The target is phosphoserine phosphatase.

Target sequence: MSHEVLTEVDPTPSQHQTHPDTRFLVVLDVDSTLIENEVIEMLGDLAGCHAEVAEITERAMRGDLDFAQSLQARVALLEGLPDSAFDQVRSAITVTAGVPEMIAALHAADGLVGVVSGGFHEVLDPLAESLGLDHWRANRLGVRDGRLTGEVSGPIIDPQSKADALLEWAASAAIPLSRTVAVGDGANDLRMMEVAGLSVAFHARPKVRENADVIMNVRDLSQLLPLLGLRG

Starting binder sequence: SEEDDEEIEEFEGQKPNLKNLVRFMVENDLTYDDLYNALSALFTGKSEKMEETFYEILRELEDHMDELLREKRQ

This is the structural model for those sequences.
Amino acid sequence: MSHEVLTEVDPTPSQHQTHPDTRFLVVLDVDSTLIENEVIEMLGDLAGCHAEVAEITERAMRGDLDFAQSLQARVALLEGLPDSAFDQVRSAITVTAGVPEMIAALHAADGLVGVVSGGFHEVLDPLAESLGLDHWRANRLGVRDGRLTGEVSGPIIDPQSKADALLEWAASAAIPLSRTVAVGDGANDLRMMEVAGLSVAFHARPKVRENADVIMNVRDLSQLLPLLGLRG
Amino acid sequence: SEEDDEEIEEFEGQKPNLKNLVRFMVENDLTYDDLYNALSALFTGKSEKMEETFYEILRELEDHMDELLREKRQ
């Protein structure tokens, strides 16, 4: 007998509780996925080099630069920019619709949300903390005497690094890969999508759409929840 | 922008990889109602092209349902 108002003792203290092996891990890209913006372009605008950043981006899209060369070339244009630019960029970021709802629903089901970004910890860290993300990983910008050095500090986050982060976070949480979801918009997400249980192209480029399991045409990340049998 | 509208319309008719989506949902003990709800959320109430794509997907599911479900059990 299904639930009727007159006779039900609450047999389940939590309607969102799941079995231990039913947790999901969702890993997303940041730029143009978790947020509506491209952080490197915003920094380029503040440095007065928007056109140069766009040109390098176009060269990379044509295959004239590999991933690391493209990142390093764009970051070099930021040399001398005051590090106060990080707060300026953060204040101008628009979080994609549905993100808080997605995170809350996943957490209610004991799931995890992580992001791996070709962007930068200096912008990402306060955002990730405020959203309640479980894991995040990005590049770092060199800063000296309150100004950007024009160099990437530490390891570069490339397509394989994104896949490795997903694998690492799934393993550390004992979440099988069949319960992982990768979400992104660009070619640098394809390796992560290959290893995930489900891949979602989020308002993505044609090559990414051809290689993803699901194509999401709307800019509302709560629309991921039905794919997982979850509600916002 | 008119260019943005054309880009959105250009890929609105792309279908999911139904084999992989169904495998994912069945492996994770999700039901046909969950699949229907997910597809409905992605495609309905958006545009005429998206609605047409939704119904094409549903027809494909009906044609191939036994095969798609059988793959999980192997």

All structures and binding effects here are computed estimates, still to be confirmed by experiment.

## Trial 1

The starting binder, the first template, changes isoleucine 8 to leucine and leucine 42 to phenylalanine. Ile8 has no steady contact, while Leu42, on helix 2, rests against target Met216. The short version: likely much worse binding. Phe42 adds target Val214, but binder Lys46 loses target Val218. The ring may be too bulky, though neither mutation is tested alone.

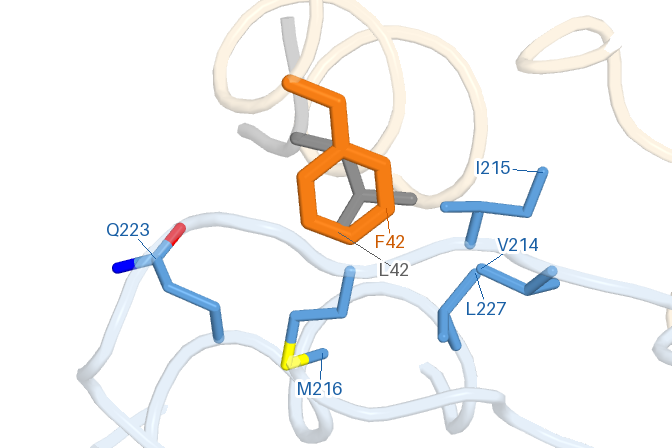
Leucine 42 to phenylalanine near target Val214 and Met216, with the old side chain gray, the new orange and the target blue. These views use one predicted model apiece and draw its polar contacts as dashes; the text follows the consensus of the predictions, so the two can differ.

## Trial 2

The mutations are asparagine 20 to arginine and alanine 41 to glutamine. Asn20 hydrogen-bonds to target Asp213, and Ala41 grazes target Gln223 and Pro226. The predicted affinity trails the template's. On the target, Arg20 forms a salt bridge with Asp213 and bonds to the Gly197 backbone, while Gln41 meets Pro226. These contacts do not explain the decline.

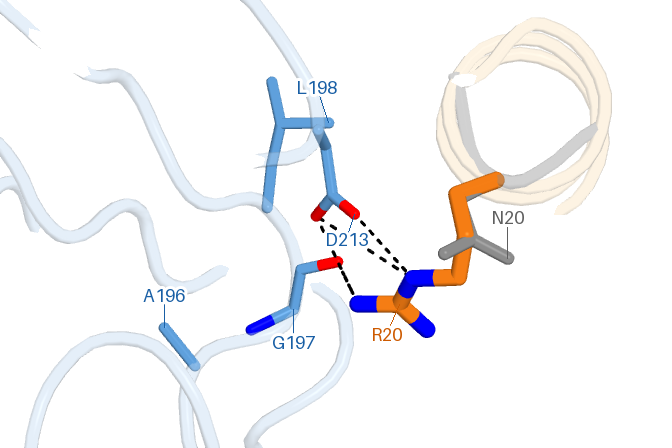
Asparagine 20 to arginine near target Gly197 and Asp213.

## Trial 3

Leucine 30, a loop residue lying against target Leu228, goes to threonine. In its presence, modelled binding appears greatly diminished. Thr30 only skims target Leu227, Leu228 and Gly229. Polar contacts gained elsewhere apparently cannot replace leucine's longer hydrophobic reach.

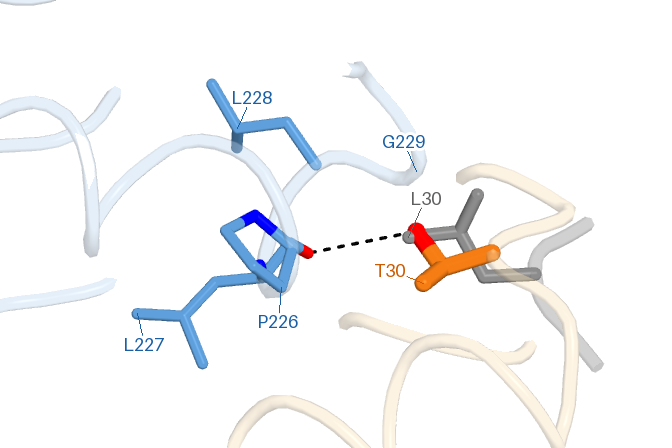
Leucine 30 to threonine beside target Leu227, Leu228 and Gly229.

## Trial 4

This trial takes phenylalanine 11 to tryptophan, asparagine 28 to phenylalanine and leucine 42 to tyrosine. On the target, Phe11 touches His203, Arg209 and Asn217, Asn28 hydrogen-bonds to Arg179 and the Ser178 backbone, and Leu42 meets Met216. In short, far weaker binding is expected. No reliable pose emerges. Three larger side chains may crowd the interface, and Phe28 lacks the hydrogen-bonding amide.

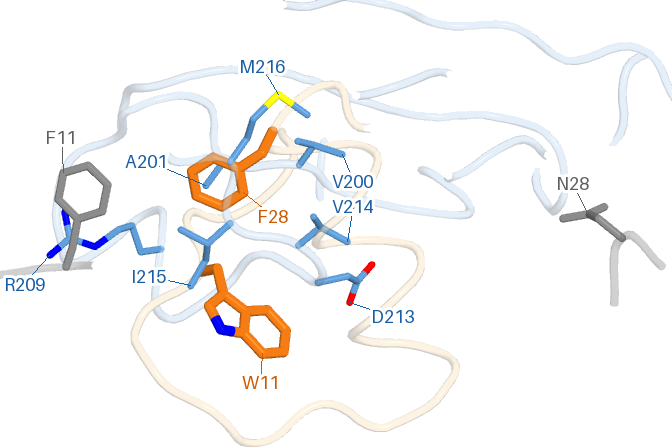
Phenylalanine 11 to tryptophan and asparagine 28 to phenylalanine, laid onto the template's pose, with target Arg209, Ile215 and Met216.

## Trial 5

Methionine 25 goes to tyrosine and leucine 69 to lysine. Met25 brushes target Pro226 and Leu227, while Leu69, on helix 3, has no lasting contact. The computed affinity exceeds the template's, and this variant replaces it. Tyr25 hydrogen-bonds to the target's Leu227 backbone, and Lys69 stays clear of the target. Either the new bond or a more polar binder surface could contribute.

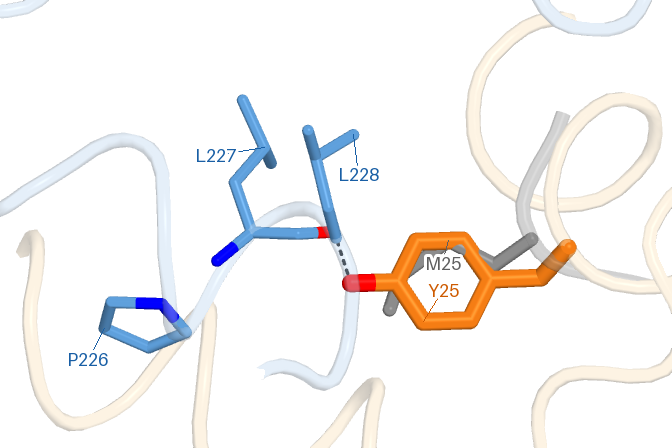
Methionine 25 to tyrosine beside target Pro226 and Leu227.

## Trial 6

The mutations are glutamate 12 to isoleucine, phenylalanine 24 to tryptophan and asparagine 28 to glutamate. On the target, Glu12 grazes Asn217, the binder's Phe24 nestles among Phe24, Gly197, Leu198 and Leu228, and Asn28 bonds to Ser178 and Arg179. With all three, predicted binding appears sharply diminished. The binder cannot be placed with confidence. Tryptophan may overfill the hydrophobic site, and glutamate cannot donate asparagine's hydrogen bonds.

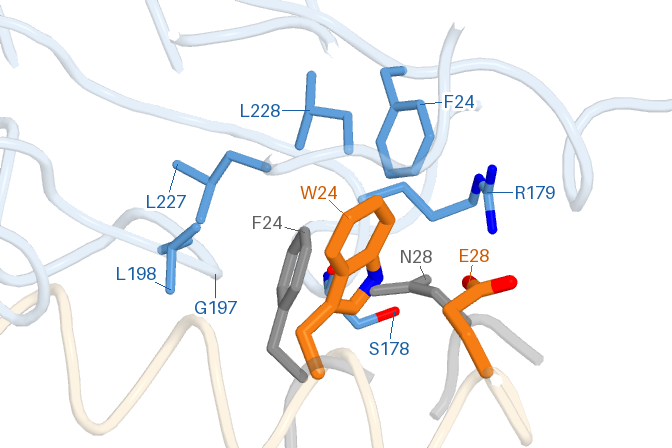
Phenylalanine 24 to tryptophan and asparagine 28 to glutamate, laid onto the template's pose, near target Phe24, Arg179 and Leu198.

## Trial 7

Phenylalanine 11, on helix 1 against target Arg209, Ile215 and Asn217, goes to aspartate. The short version: likely far worse binding. Asp11 holds no contact, and the pose shifts. A short, charged group probably cannot cover the surface that the ring did.

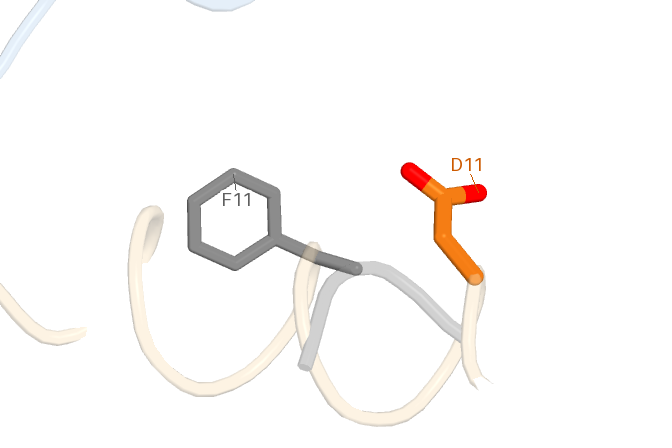
Phenylalanine 11 to aspartate, with the old binder laid onto the new pose and no target residue near enough to draw.

## Trial 8

Glutamate 27 and methionine 50 both go to aspartate. They lightly touch target Ser178 and Asn217, respectively. The affinity predicted for the pair falls below the template's. Neither aspartate keeps a contact, the binder shifts, and its Phe11 leaves target Arg209. Shorter side chains with weaker helix preference may be responsible.

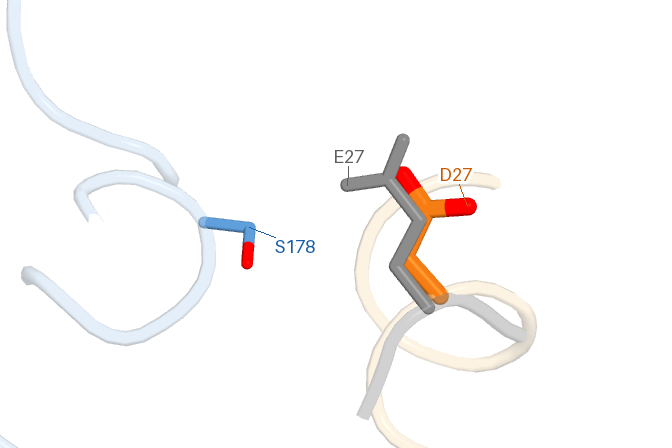
Glutamate 27 to aspartate near target Ser178.

## Trial 9

Phenylalanine 24, seated among target Phe24, Gly197, Leu198 and Leu228, goes to methionine. With this mutation, modelled binding appears much reduced. No dependable pose is found. Methionine is also hydrophobic, so the site probably needs the flat, rigid shape of the ring.

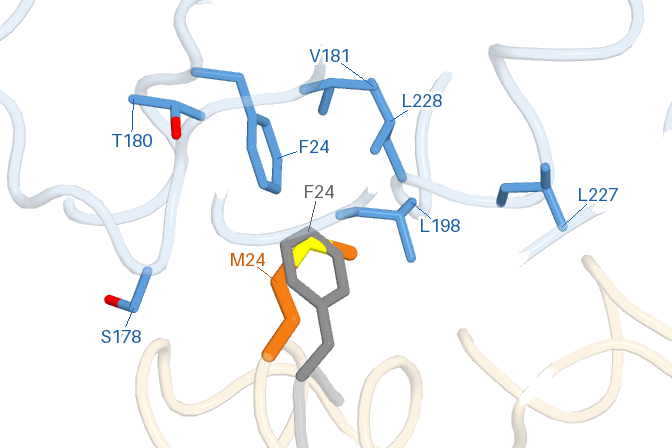
Phenylalanine 24 to methionine near target Phe24, Leu198 and Leu228.

## Trial 10

Glutamine 14, which lies against target Ile215, goes to methionine. In short, binding is likely about unchanged, so the template stays. In a shifted pose, Met14 meets target Met216, Gln223 and Leu227, and binder Gly13 and Lys15 gain backbone hydrogen bonds. Binder Phe11, Leu30 and Asp34 lose contacts, which may cancel the gains.

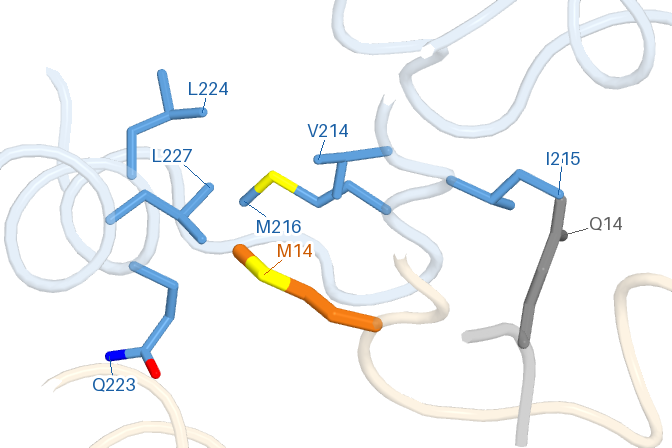
Glutamine 14 to methionine near target Met216, Gln223 and Leu227, with the old binder laid onto the new pose.

## Trial 11

Asparagine 17 goes to glutamine. Asn17 touches target Asp213, and their backbones share a hydrogen bond. The predicted affinity exceeds the template's, making this the new template. Gln17 still touches Asp213 and now bonds to the backbones of target Arg209 and Ala212, probably because the extra carbon extends its amide's reach. The pose shifts, with binder Phe11 leaving Arg209 and binder Glu10 forming a salt bridge to it.

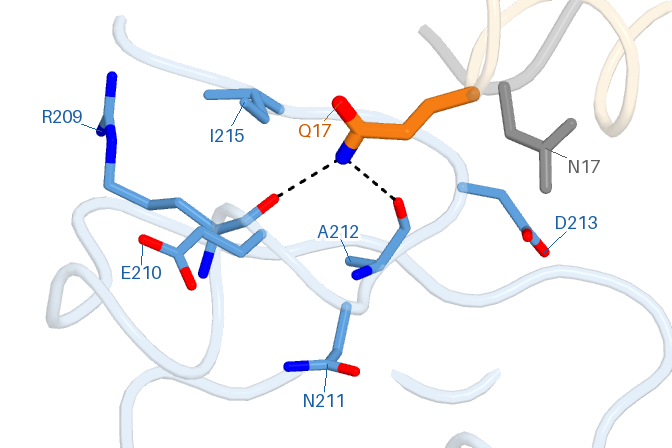
Asparagine 17 to glutamine near target Arg209, Ala212 and Asp213.

## Trial 12

This trial takes glutamate 10 to threonine, leucine 18 to alanine and leucine 42 to glutamate. On the target, Glu10 pairs with Arg209, Leu18 grazes Asp213, and Leu42 sits against Val214 and Leu227. In their presence, computed binding appears greatly diminished. Thr10 meets target Ile215, Glu42 just brushes it, and Ala18 loses contact. Removing a salt bridge and putting charge on a hydrophobic patch are both plausible costs.

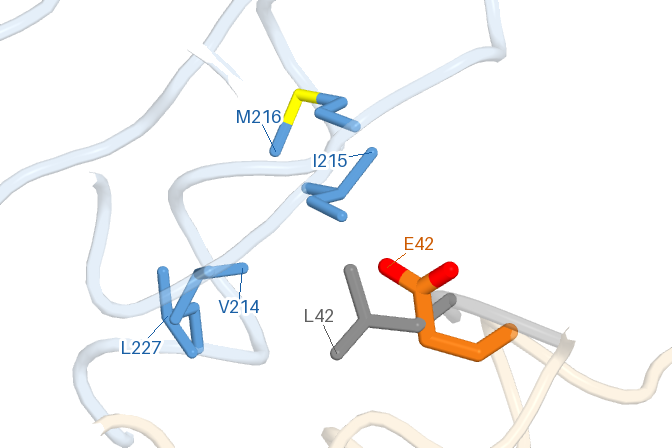
Leucine 42 to glutamate near target Val214, Ile215 and Leu227.

## Trial 13

Leucine 18 goes to arginine and asparagine 28 to glutamate. Leu18 skims target Asp213, and Asn28 bonds to target Ser178 and Arg179. The short version: likely much worse binding. The pose becomes uncertain. Glutamate's charge might seem to suit Arg179, but it may fit less well than the compact amide, and Arg18 could share the blame.

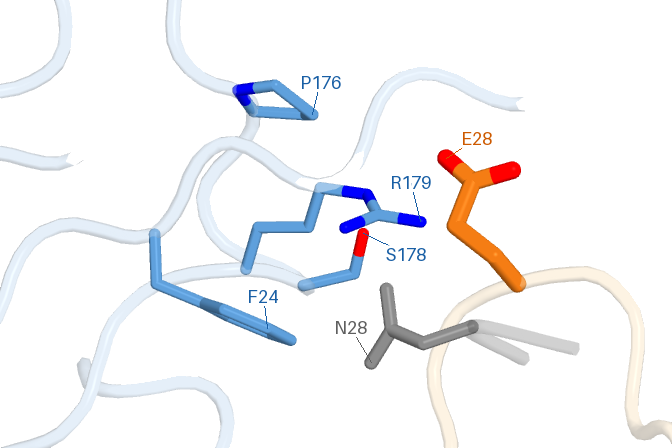
Asparagine 28 to glutamate, laid onto the template's pose, near target Ser178 and Arg179.

## Trial 14

The mutations are leucine 18 to glutamate and phenylalanine 24 to asparagine. Leu18 borders target Asp213, and binder Phe24 fills the site by target Leu198 and Leu228. The expected affinity trails far behind the template's. No convincing pose results. Asparagine probably leaves the hydrophobic site underfilled, and Glu18 may repel Asp213.

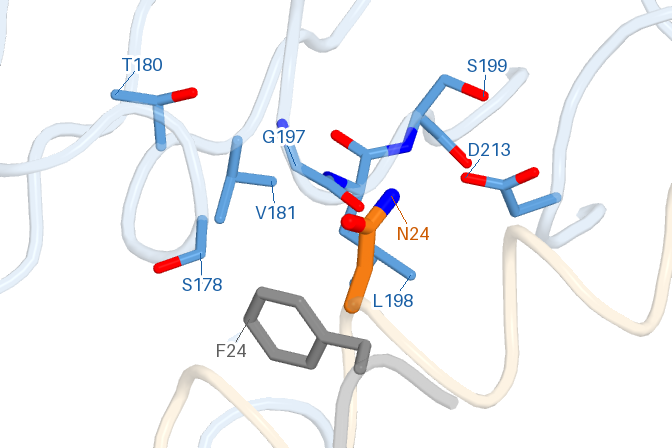
Phenylalanine 24 to asparagine, laid onto the template's pose, near target Val181, Gly197 and Leu198.

## Trial 15

Phenylalanine 24, in contact with target Phe24, Gly197, Leu198 and Leu228, goes to isoleucine. In its presence, predicted binding appears much weaker. Ile24 retains only Leu198, and binder Leu30 also loses Leu228. A short, branched chain seems unable to span the site.

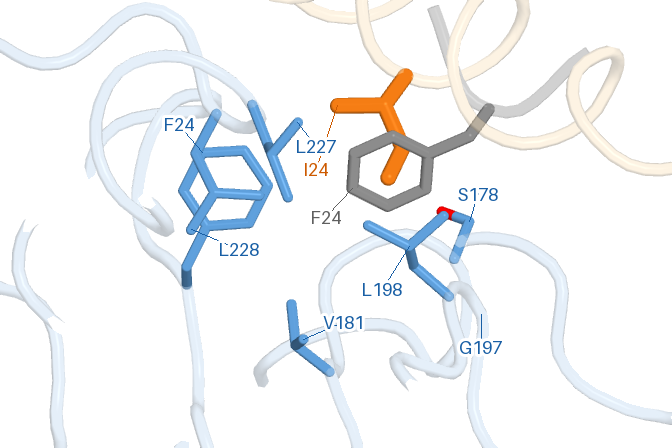
Phenylalanine 24 to isoleucine near target Phe24, Leu198 and Leu228.

## Trial 16

Tyrosine 25 goes to methionine, phenylalanine 43 to arginine and threonine 53 to valine. Tyr25 bonds to the backbones of target Pro226 and Leu227, while loop residue Phe43 and helix 3 residue Thr53 have no steady contacts. In short, binding is likely better, and this becomes the template. Met25 only grazes those two residues, Arg43 brushes target Val218, and Val53 stays clear. Binder Leu21, Asn28 and Leu30 gain contacts with target Leu227, Phe24 and Gly229, respectively. Closer seating may explain the gain, and the tyrosine's bonds appear dispensable.

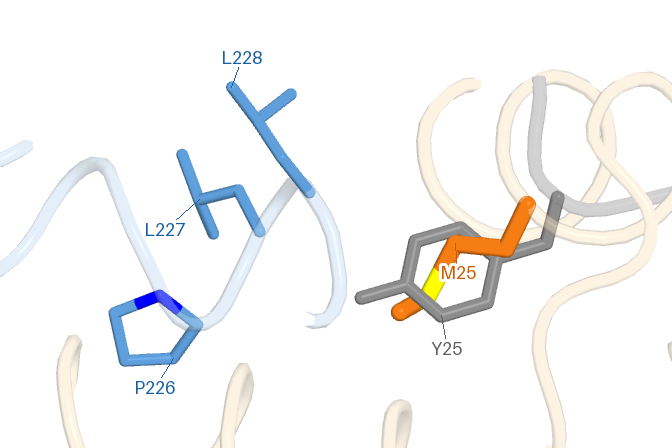
Tyrosine 25 to methionine beside target Pro226 and Leu227.

## Trial 17

Arginine 23 and alanine 41 both go to tyrosine. Arg23 has no lasting contact, while Ala41 sits against target Gln223 and Pro226. The computed affinity falls far short of the template's. Tyr23 finds no partner, Tyr41 keeps only Gln223, and binder Leu42 loses target Leu227 as the pose shifts. A ring at 41 may push helix 2 out of place.

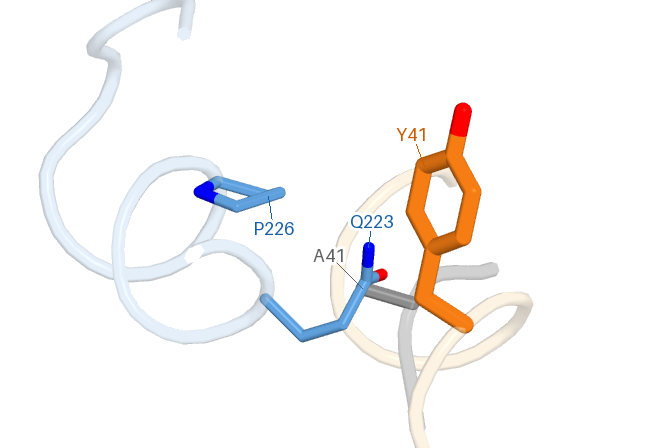
Alanine 41 to tyrosine near target Gln223 and Pro226.

## Trial 18

This trial takes glutamine 17 to methionine, leucine 18 to phenylalanine and phenylalanine 24 to arginine. On the target, Gln17 bonds to the Arg209 and Ala212 backbones, Leu18 grazes Asp213, and the binder's Phe24 occupies the site by Leu198. With these mutations, modelled binding appears severely diminished. The binder docks differently, with Met17 and Phe18 against target Leu198 and Arg24 displaced toward target Thr22 and Gly229. Losing both the amide and the ring probably undoes the earlier pose.

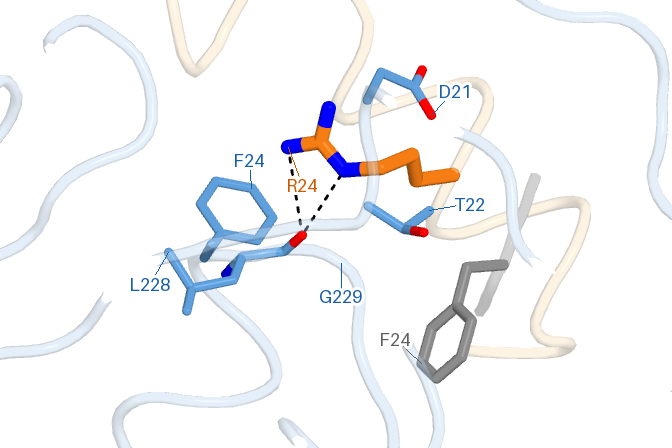
Phenylalanine 24 to arginine near target Thr22, Phe24 and Gly229, with the old binder laid onto the new pose.

## What the predictions favor

The best design comes from trial 16, with a confidently modelled interface and far better predicted binding than the start. It carries asparagine 17 to glutamine, phenylalanine 43 to arginine, threonine 53 to valine and leucine 69 to lysine. Only the first is tested alone.

Final binder sequence: SEEDDEEIEEFEGQKPQLKNLVRFMVENDLTYDDLYNALSALRTGKSEKMEEVFYEILRELEDHMDELKREKRQ

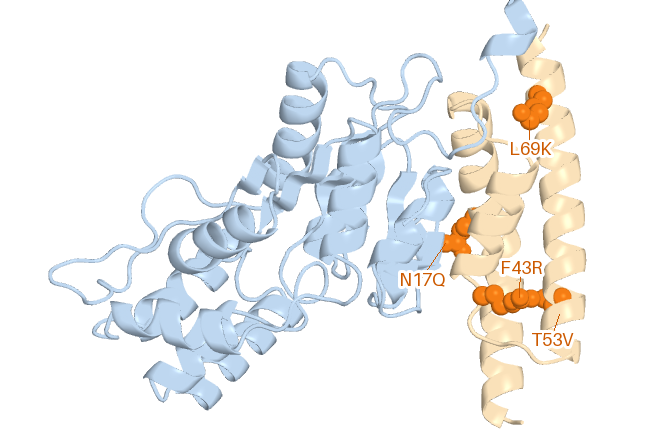
The final complex, with the target pale blue, the binder pale orange and side chains that differ from the start as orange spheres.

The predictions favor a hydrophobic center built on binder Phe24, whose ring fits among target Phe24, Gly197, Leu198 and Leu228. Binder Leu21, Leu30 and Leu42 extend it across target Val214, Met216, Leu227 and Leu228, while small alanines at 38 and 41 lie against the target's Gln223 to Leu227 helix.

Around this center, they favor neutral amides of the right length: binder Gln17 for the target's Arg209 and Ala212 backbones, Asn20 for target Asp213, and Asn28 for target Ser178 and Arg179. Binder Glu10 supplies a charge partner for target Arg209.

The clearest things to avoid are replacing binder Phe24, even with another hydrophobic residue, and putting short polar side chains at 11 or 30. Larger residues at 41, rings or charge at 42, and replacements at 18 or 28 also look unfavorable, though these are seen only alongside other mutations.